# Designing an antibody Fv against a bacterial DUF523 domain-containing protein

The target, a DUF523 domain-containing protein: MLVSACLLGCRCRWDGRDKLDAALVGRIGSDAVAFCPEEAAGLGTPRPRASFQGGDGEAVWSGKARVLDEHGRDVTRDFKRGAARALAAALGAGLTSAVLKEGSPSCGTGWVEVEGVRVGGVGVTAALFARAGLMTAPA

The starting antibody Fv: VH: QVQLQQSGAELMKPGASVKISCKATGYIFTHYLLEWVKQRPGHGLEWIGEIFPAIDLINYNEKFKGKATFTADTSSNTAYMQLSSLTSEDSAVYYCARFQFTGRKSILYWGQGTSVTVSS VL: DIKMTQSPSSMYASLGERVTITCKASQDISNFLSWFQQKPGKSPKTLIYRASGLADGVPSRFSGSGSGQDYSLTISSLEYEDMGIYYCLQYFKFPKTFGSGTKLEIK

Structure prediction before any mutation:
């Protein structure tokens, strides 16, 4: 399975920290493929925090929403690029499932922030994985 | 082994269109990004764009929007690039390349190239 | 667009010499940089990925280094087969952009 890299102790979040989930590490063992869609997007680490405008990740892929960073820059294309690279990594490794960091504008599976408000929805990478038929689960 | 077999050289008139093919073998065609690159003498290499066949996702270099159109036929494992409204500036060698991206590796596997010559 | 400034544009070197080619990016590209070799009449071949990773089958005399905006390709001891044109590529942001190339000729 593909796993958000920060959940496995990689310091690749927007603030340069991880979100290590020791229980998850114990359950999945060494066969997980770590990947950070936002780092692969060319956004860097650390990086300005990003959030949605107009809708969630599914709305982004439908052309109805965008992703802005805290400096007001449109990083939608970067998030789409990172998502595509994550999917390519998963498919190239023969993977059919992913565990994604909840609440992230890239990886959220049940909720994200849209215009500063937590709403039900999915991140850009989670939306793409669903469209491609990969199973996704929150951490 | 990864192989990308491109269509043969083309001699074209100005204003015409040409379609270059890139047939993939040795890997699962839909599972990788496929790049298109232009090489013109004295101008080096230029990235035209990429296609992800699994999801029909296309990213063009803005410079080539309206000039290049990408398609893929998953039943024949073949990608295509069409160049429209040809001019002498379109005379070049065009490459397709499979982009293997795994988070740690970033490797292009290149086709043999297709020469396009536009003469008046 | 991220500009890649590659130098030198051409050079002559003798067998066994150490050769260094550089690329400077117009912004930080976080090691999303590859080096390619193109021999006359051939397709480009990947030498280095992610600034410093050696591609399979590439001789160990090739190495890549650098970070941020400044990157180098080094050939520790030049051999006849190393003649050709060398390019860098950034793939950090779209459009992906190549350096202008370095023609390496052997005396």
């Amino acid at each position: 399975m593909l796993v958000s890299a920060c959940l496995l102790g990689c310091r690749c979040r927007w603030d340069g920290r991880d979100k290590l989930d020791a229980a998850l590490v114990g359950r999945i063992g060494s066969d997980a493929v770590a990947f950070c869609p936002e780092e692969a997007a060319g956004l860097g680490t650390p990086r300005p925090r990003a959030s949605f405008q107009g809708g969630d990740g599914e709305a982004v892929w439908s052309g109805k929403a965008r992703v802005l960073d805290e400096h007001g820059r449109d990083v939608t294309r970067d998030f789409k690029r990172g998502a595509a690279r994550a999917l390519a990594a998963a498919l190239g490794a023969g993977l059919t499932s992913a565990v994604l960091k909840e609440g992230s504008p890239s990886c959220g599976t049940g909720w994200v922030e849209v215009e500063g408000v937590r709403v039900g929805g999915v991140g850009v990478t989670a939306a793409l994985f669903a469209r491609a038929g990969l199973m996704t689960a929150p951490a | 082994q990864v192989q990308l077999q491109q269509s043969g050289a083309e001699l074209m008139k100005p204003g015409a269109s040409v379609k270059i093919s890139c047939k993939a073998t040795g890997y699962i065609f839909t599972h990788y990004l496929l790049e298109w690159v232009k090489q013109r003498p004295g101008h080096g290499l230029e990235w035209i764009g990429e296609i992800f066949p699994a999801i029909d996702l296309i990213n063009y270099n803005e410079k080539f929007k309206g000039k290049a159109t990408f398609t893929a036929d998953t039943s024949s494992n073949t990608a295509y690039m069409q160049l429209s409204s040809l001019t002498s500036e379109d005379s070049a060698v065009y490459y397709c390349a499979r982009f293997q991206f795994t988070g740690r590796k970033s490797i292009l596997y290149w086709g043999q190239g297709t020469s396009v010559t536009v003469s008046s | 667009d991220i500009k890649m400034t590659q130098s030198p544009s051409s050079m002559y070197a003798s067998l066994g010499e150490r050769v260094t080619i550089t690329c400077k990016a117009s912004q930080d590209i976080s090691n999303f940089l590859s080096w390619f070799q193109q021999k006359p009449g051939k397709s480009p071949k990947t030498l280095i990925y992610r600034a410093s990773g050696l591609a399979d089958g590439v001789p160990s005399r090739f190495s890549g280094s650098g970070s941020g905006q400044d990157y180098s390709l080094t050939i520790s001891s030049l051999e006849y087969e190393d003649m050709g044109i060398y390019y860098c590529l950034q793939y950090f942001k779209f459009p992906k952009t190549f350096g202008s190339g370095t023609k390496l000729e052997i005396k």

Antibody residues are marked HC (heavy chain) or LC (light chain) and numbered sequentially along each chain.

The site is largely helical. Target Ala84, Leu87, Ala88, Leu91 and Leu128 offer a hydrophobic surface to CDR-H2, while target Arg77, Asp78, Arg81 and Arg85 form a mostly positive patch facing CDR-L3. All structures and outcomes here are computed predictions, plausible but untested by experiment.

## 1. HC p.His31Phe

With HC p.His31Phe, in CDR-H1, predicted affinity is far lower than for the starting design, which remains the current lead. The histidine rests against target Leu91 and hydrogen-bonds to its backbone. Phenylalanine is bulkier and cannot make that bond. Either difference might matter, but the candidate has no reliable modelled pose to inspect.

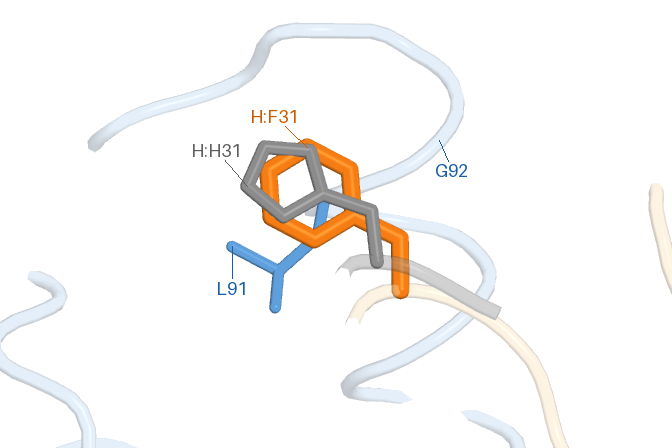
HC p.His31Phe beside target Leu91 and Gly92, with the old side chain gray, the new one orange and target residues blue. Each close-up shows one of several predicted models, with close polar atoms joined by dashes; a bond that most other predictions lack is treated as absent in the text.

## 2. LC p.Tyr91Arg

In CDR-L3, LC p.Tyr91Arg lowers predicted affinity sharply and is dropped. The tyrosine's backbone hydrogen-bonds to target Arg85, whereas the arginine candidate cannot be placed with confidence. Repulsion from a new positive charge beside Arg85 is a plausible cause.

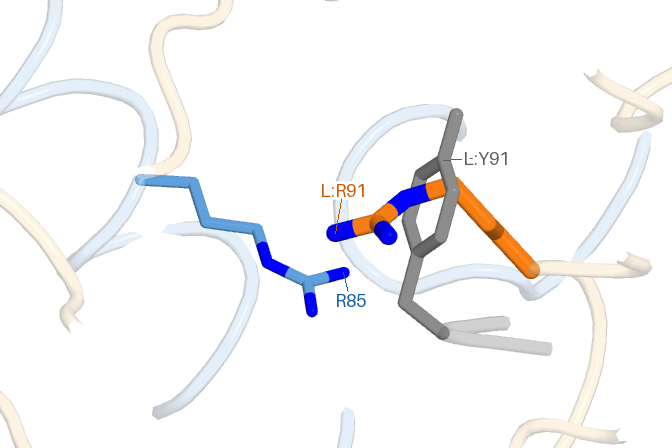
LC p.Tyr91Arg beside target Arg85.

## 3. HC p.Phe101Met

Predicted affinity is much lower with HC p.Phe101Met, in CDR-H3, so phenylalanine stays. Its ring lies against target Phe35, Ala40 and Arg85. A flat aromatic face suits both another ring and arginine's planar tip, and flexible methionine may be a poor substitute, though its own contacts are uncertain.

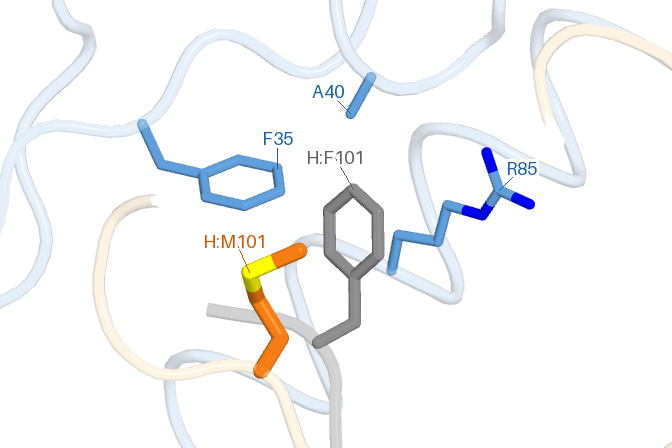
HC p.Phe101Met, overlaid on the earlier design's pose, with target Phe35, Ala40 and Arg85.

## 4. HC p.Phe52Met

The CDR-H2 change HC p.Phe52Met gives far lower predicted affinity and is discarded. Phenylalanine covers target Ala84, Leu87, Ala88 and Leu91; with methionine, no dependable binding arrangement emerges. Both side chains are hydrophobic, which suggests that this surface also selects for shape.

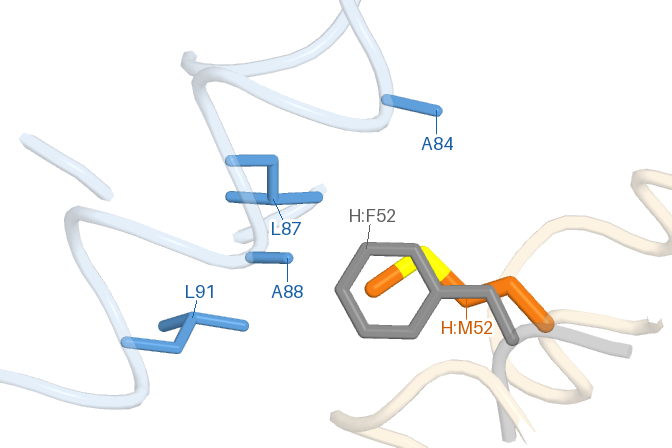
HC p.Phe52Met with target Ala84, Leu87, Ala88 and Leu91.

## 5. HC p.Ile55Val

With HC p.Ile55Val, also in CDR-H2, predicted affinity is higher, and this candidate becomes the current lead. Valine keeps isoleucine's contacts with target Leu87 and Leu128 and also meets Ala132. Removing one carbon while keeping the branched shape may let the loop settle closer to the helices.

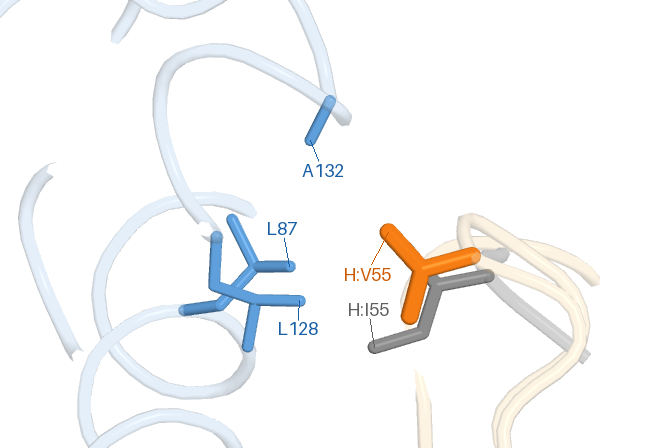
HC p.Ile55Val with target Leu87, Leu128 and Ala132.

## 6. HC p.Phe52Tyr

HC p.Phe52Tyr leaves predicted affinity far lower than that of the current lead, which stands. The original ring sits among target Ala84, Leu87, Ala88 and Leu91, but the tyrosine candidate's placement is unreliable. This nonpolar patch probably offers the added hydroxyl neither room nor a hydrogen-bond partner.

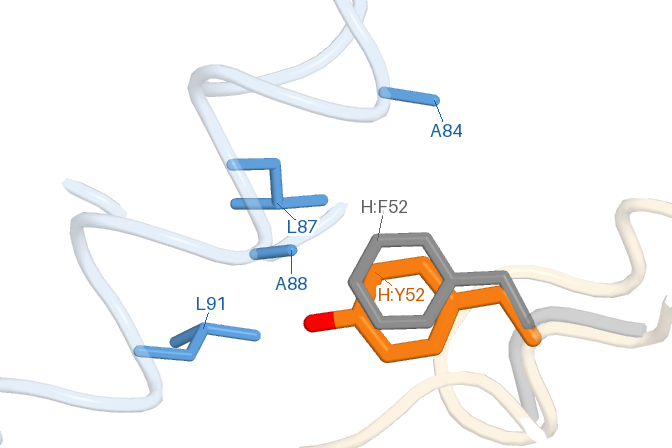
HC p.Phe52Tyr, overlaid on the earlier design's pose, with target Ala84, Leu87, Ala88 and Leu91.

## 7. LC p.Tyr91Phe

Predicted affinity is about the same after LC p.Tyr91Phe, and the current lead keeps tyrosine. The hydrogen bond to target Arg85 survives, as it comes from the antibody's backbone. The tyrosine hydroxyl appears dispensable.

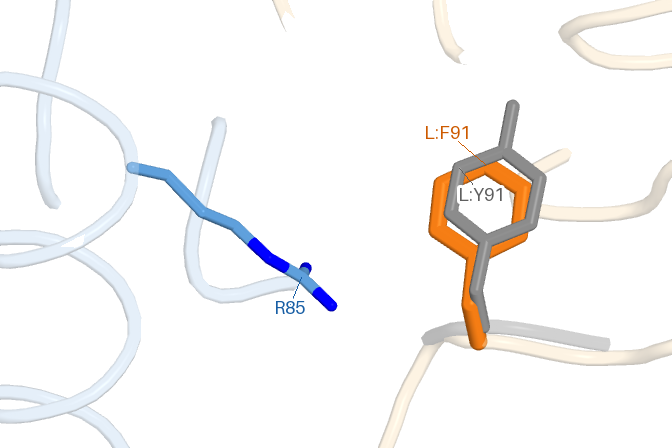
LC p.Tyr91Phe beside target Arg85.

## 8. LC p.Lys96Tyr

LC p.Lys96Tyr, in CDR-L3, gives higher predicted affinity and joins the current lead. Lysine holds a positive charge near target Arg85, whereas tyrosine hydrogen-bonds to that arginine. Trading repulsion for a polar contact may explain the gain, although other contacts shift too. LC Phe32 now reaches target Gly42, while HC Phe101 loses touch with target Phe35 and Ala40.

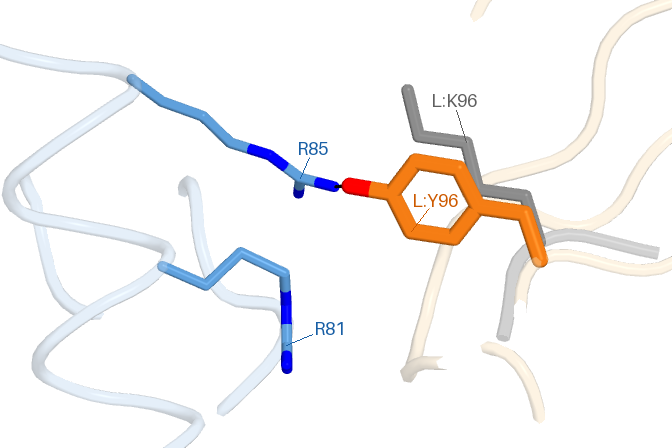
LC p.Lys96Tyr with target Arg81 and Arg85.

## 9. HC p.Phe52Ala

The candidate carrying HC p.Phe52Ala has much lower predicted affinity and is set aside. It yields no trustworthy pose. A methyl group presumably cannot fill the space that the ring occupies against target Ala84, Leu87, Ala88 and Leu91.

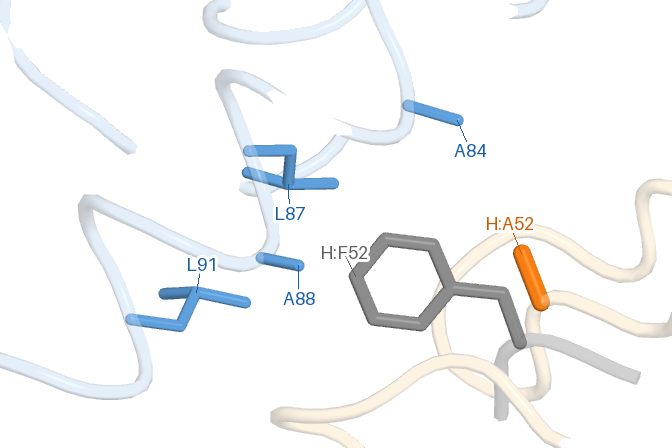
HC p.Phe52Ala with target Ala84, Leu87, Ala88 and Leu91.

## 10. LC p.Phe92Val

Predicted affinity is higher with LC p.Phe92Val, in CDR-L3, and the change is carried forward. Both the outgoing phenylalanine and the valine contact target Gly42 and hydrogen-bond through their backbone to target Arg81. These unchanged contacts do not explain the gain, but they show that a compact side chain suffices here.

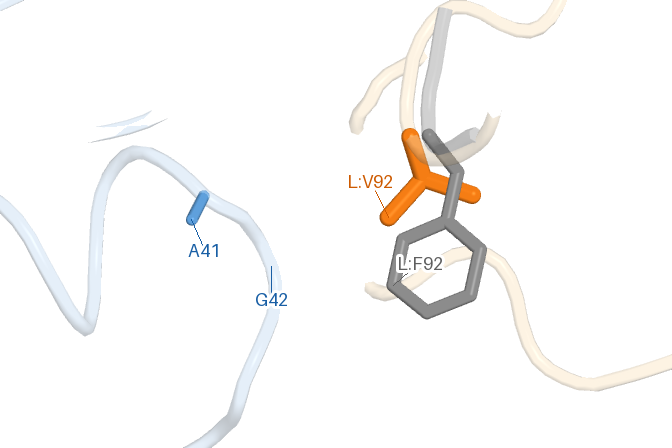
LC p.Phe92Val with target Ala41 and Gly42.

## 11. HC p.Phe52Trp

HC p.Phe52Trp lowers predicted affinity greatly, so the current lead is retained. Phenylalanine's fit against target Ala84, Leu87, Ala88 and Leu91 gives way to a complex too uncertain to interpret. Tryptophan is probably too large. Taken with methionine, tyrosine and alanine, it points to a patch that is selective about size, shape and polarity together.

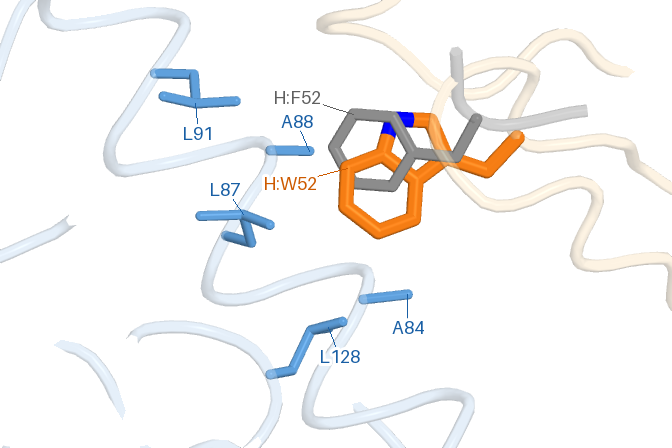
HC p.Phe52Trp with target Ala84, Leu87, Ala88, Leu91 and Leu128.

## 12. HC p.Gly103Ser

In CDR-H3, HC p.Gly103Ser leaves predicted affinity essentially unchanged and is not adopted. Glycine only grazes target Ala34 and Phe35, and serine extends that faint contact to Val33. The position seems too peripheral for a small polar group to matter.

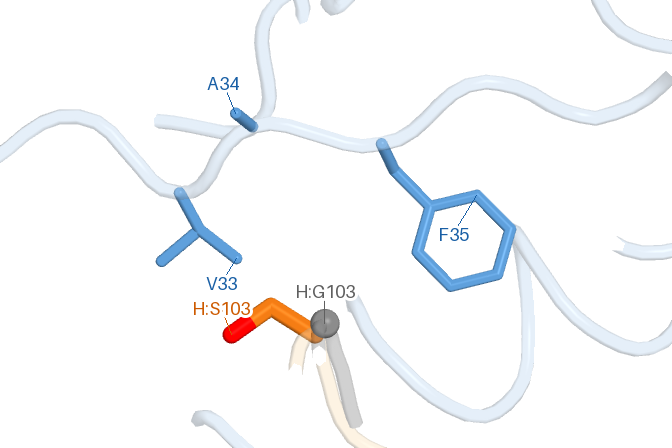
HC p.Gly103Ser with target Val33, Ala34 and Phe35.

## 13. LC p.Tyr91Leu

With LC p.Tyr91Leu, predicted affinity roughly matches the current lead's, and tyrosine stays. The backbone hydrogen bond to target Arg85 persists, and HC Phe101 regains contact with target Phe35 and Ala40. An aromatic ring thus seems unnecessary at LC position 91, and the tolerance for uncharged replacements supports charge as the trouble with arginine.

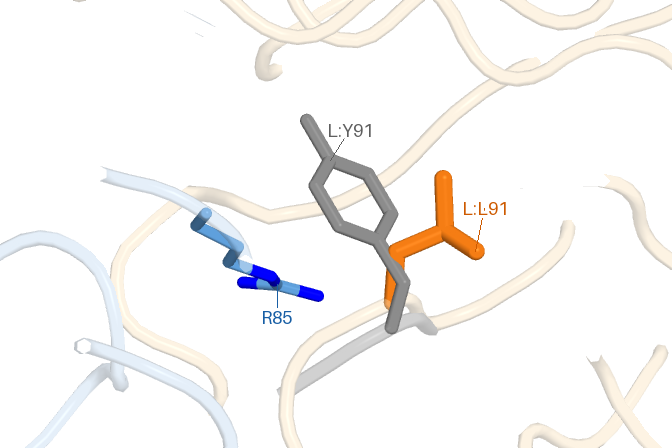
LC p.Tyr91Leu beside target Arg85.

## 14. HC p.Leu57Phe

The CDR-H2 change HC p.Leu57Phe brings lower predicted affinity and is rejected. Leucine leans on target Trp61, while phenylalanine also reaches Lys80 and Ala84. The contacts alone do not account for the loss, though the rigid ring may crowd the site. Touching more of the target need not mean fitting it better.

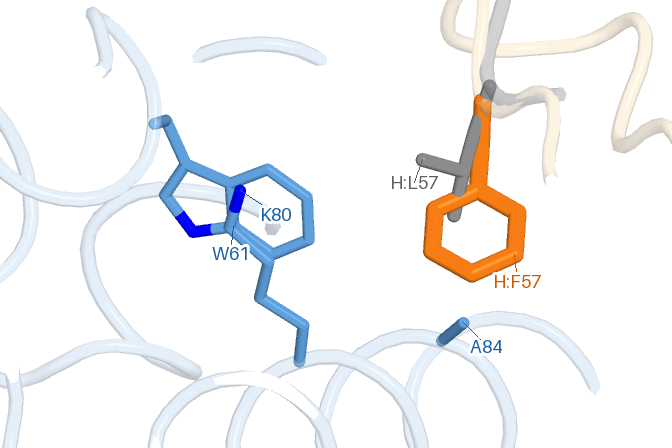
HC p.Leu57Phe with target Trp61, Lys80 and Ala84.

## 15. LC p.Tyr96Lys

Restoring the starting residue with LC p.Tyr96Lys leaves predicted affinity about level, and the current lead keeps tyrosine. The hydrogen bond to target Arg85 gives way to neighbouring positive charges. HC Phe101 recovers its contacts with target Phe35 and Ala40, while LC Phe94 loses target Arg77.

Candidate 8 would suggest a loss here. However, the antibody now carries LC Val92, so tyrosine's advantage may depend on the rest of the loop.

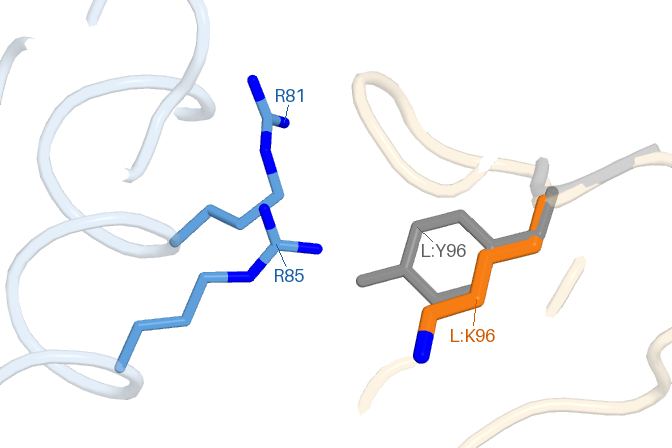
LC p.Tyr96Lys with target Arg81 and Arg85.

## 16. HC p.Gly103Ala

Predicted affinity hardly moves with HC p.Gly103Ala, so glycine remains. Like glycine, alanine brushes target Ala34 and Phe35, and it also skims Val33 and Ala89. Elsewhere, LC Phe94 loses contact with target Arg77. As with serine, glancing contacts at this edge appear to add little.

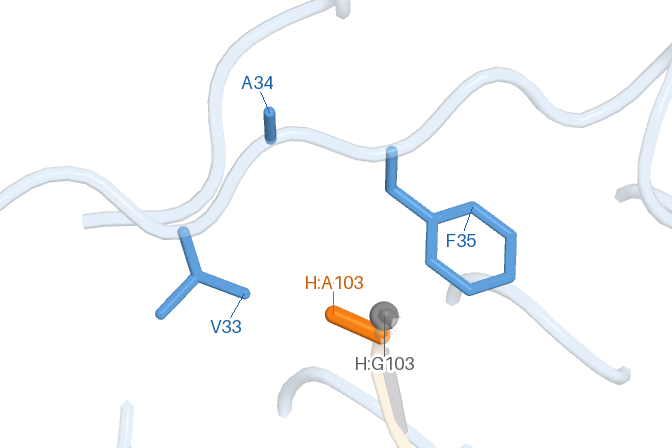
HC p.Gly103Ala with target Val33, Ala34 and Phe35.

## The resulting design

The best design overall is candidate 10, which combines HC p.Ile55Val, LC p.Lys96Tyr and LC p.Phe92Val. Its predicted affinity is far higher than the starting design's, and its interface is modelled with confidence.

Its sequence: VH: QVQLQQSGAELMKPGASVKISCKATGYIFTHYLLEWVKQRPGHGLEWIGEIFPAVDLINYNEKFKGKATFTADTSSNTAYMQLSSLTSEDSAVYYCARFQFTGRKSILYWGQGTSVTVSS VL: DIKMTQSPSSMYASLGERVTITCKASQDISNFLSWFQQKPGKSPKTLIYRASGLADGVPSRFSGSGSGQDYSLTISSLEYEDMGIYYCLQYVKFPYTFGSGTKLEIK

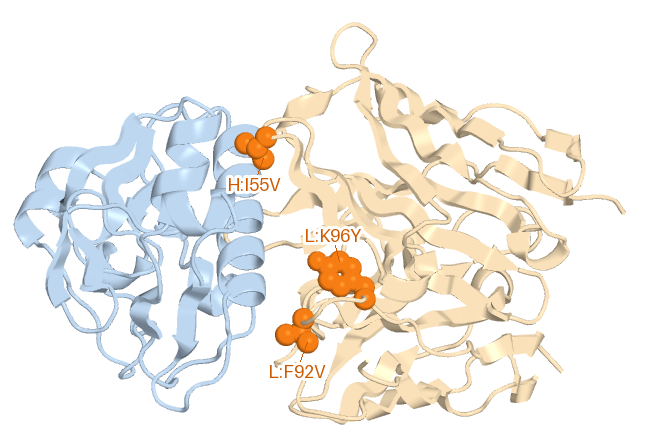
The whole final complex, with the target pale blue, the antibody pale orange and side chains that differ from the start as orange spheres.

## What this target wants from a binder

On the hydrophobic helices, the predictions favor closely fitted nonpolar side chains: HC Phe52 against target Ala84, Leu87, Ala88 and Leu91, compact HC Val55 against target Leu87, Leu128 and Ala132, and HC Leu57 against target Trp61. They also prefer HC His31 to phenylalanine beside target Leu91, although the histidine's hydrogen bond is absent from the final model.

Around target Arg85, they favor aromatic HC Phe101 and an uncharged residue at LC position 91, whose backbone makes the hydrogen bond. LC Tyr96 supplies a neutral partner for the same arginine, though lysine does about as well once LC Val92 is present. That valine is preferred to phenylalanine beside target Gly42. LC Lys93 forms a salt bridge with target Asp78, and LC Phe94 lies against target Arg77 and Arg81, but no candidate tests either position.

The predictions argue against replacing HC Phe52, or introducing phenylalanine at HC position 57, methionine at HC position 101 or positive charge at LC position 91. Small additions at HC Gly103 offer no evident gain.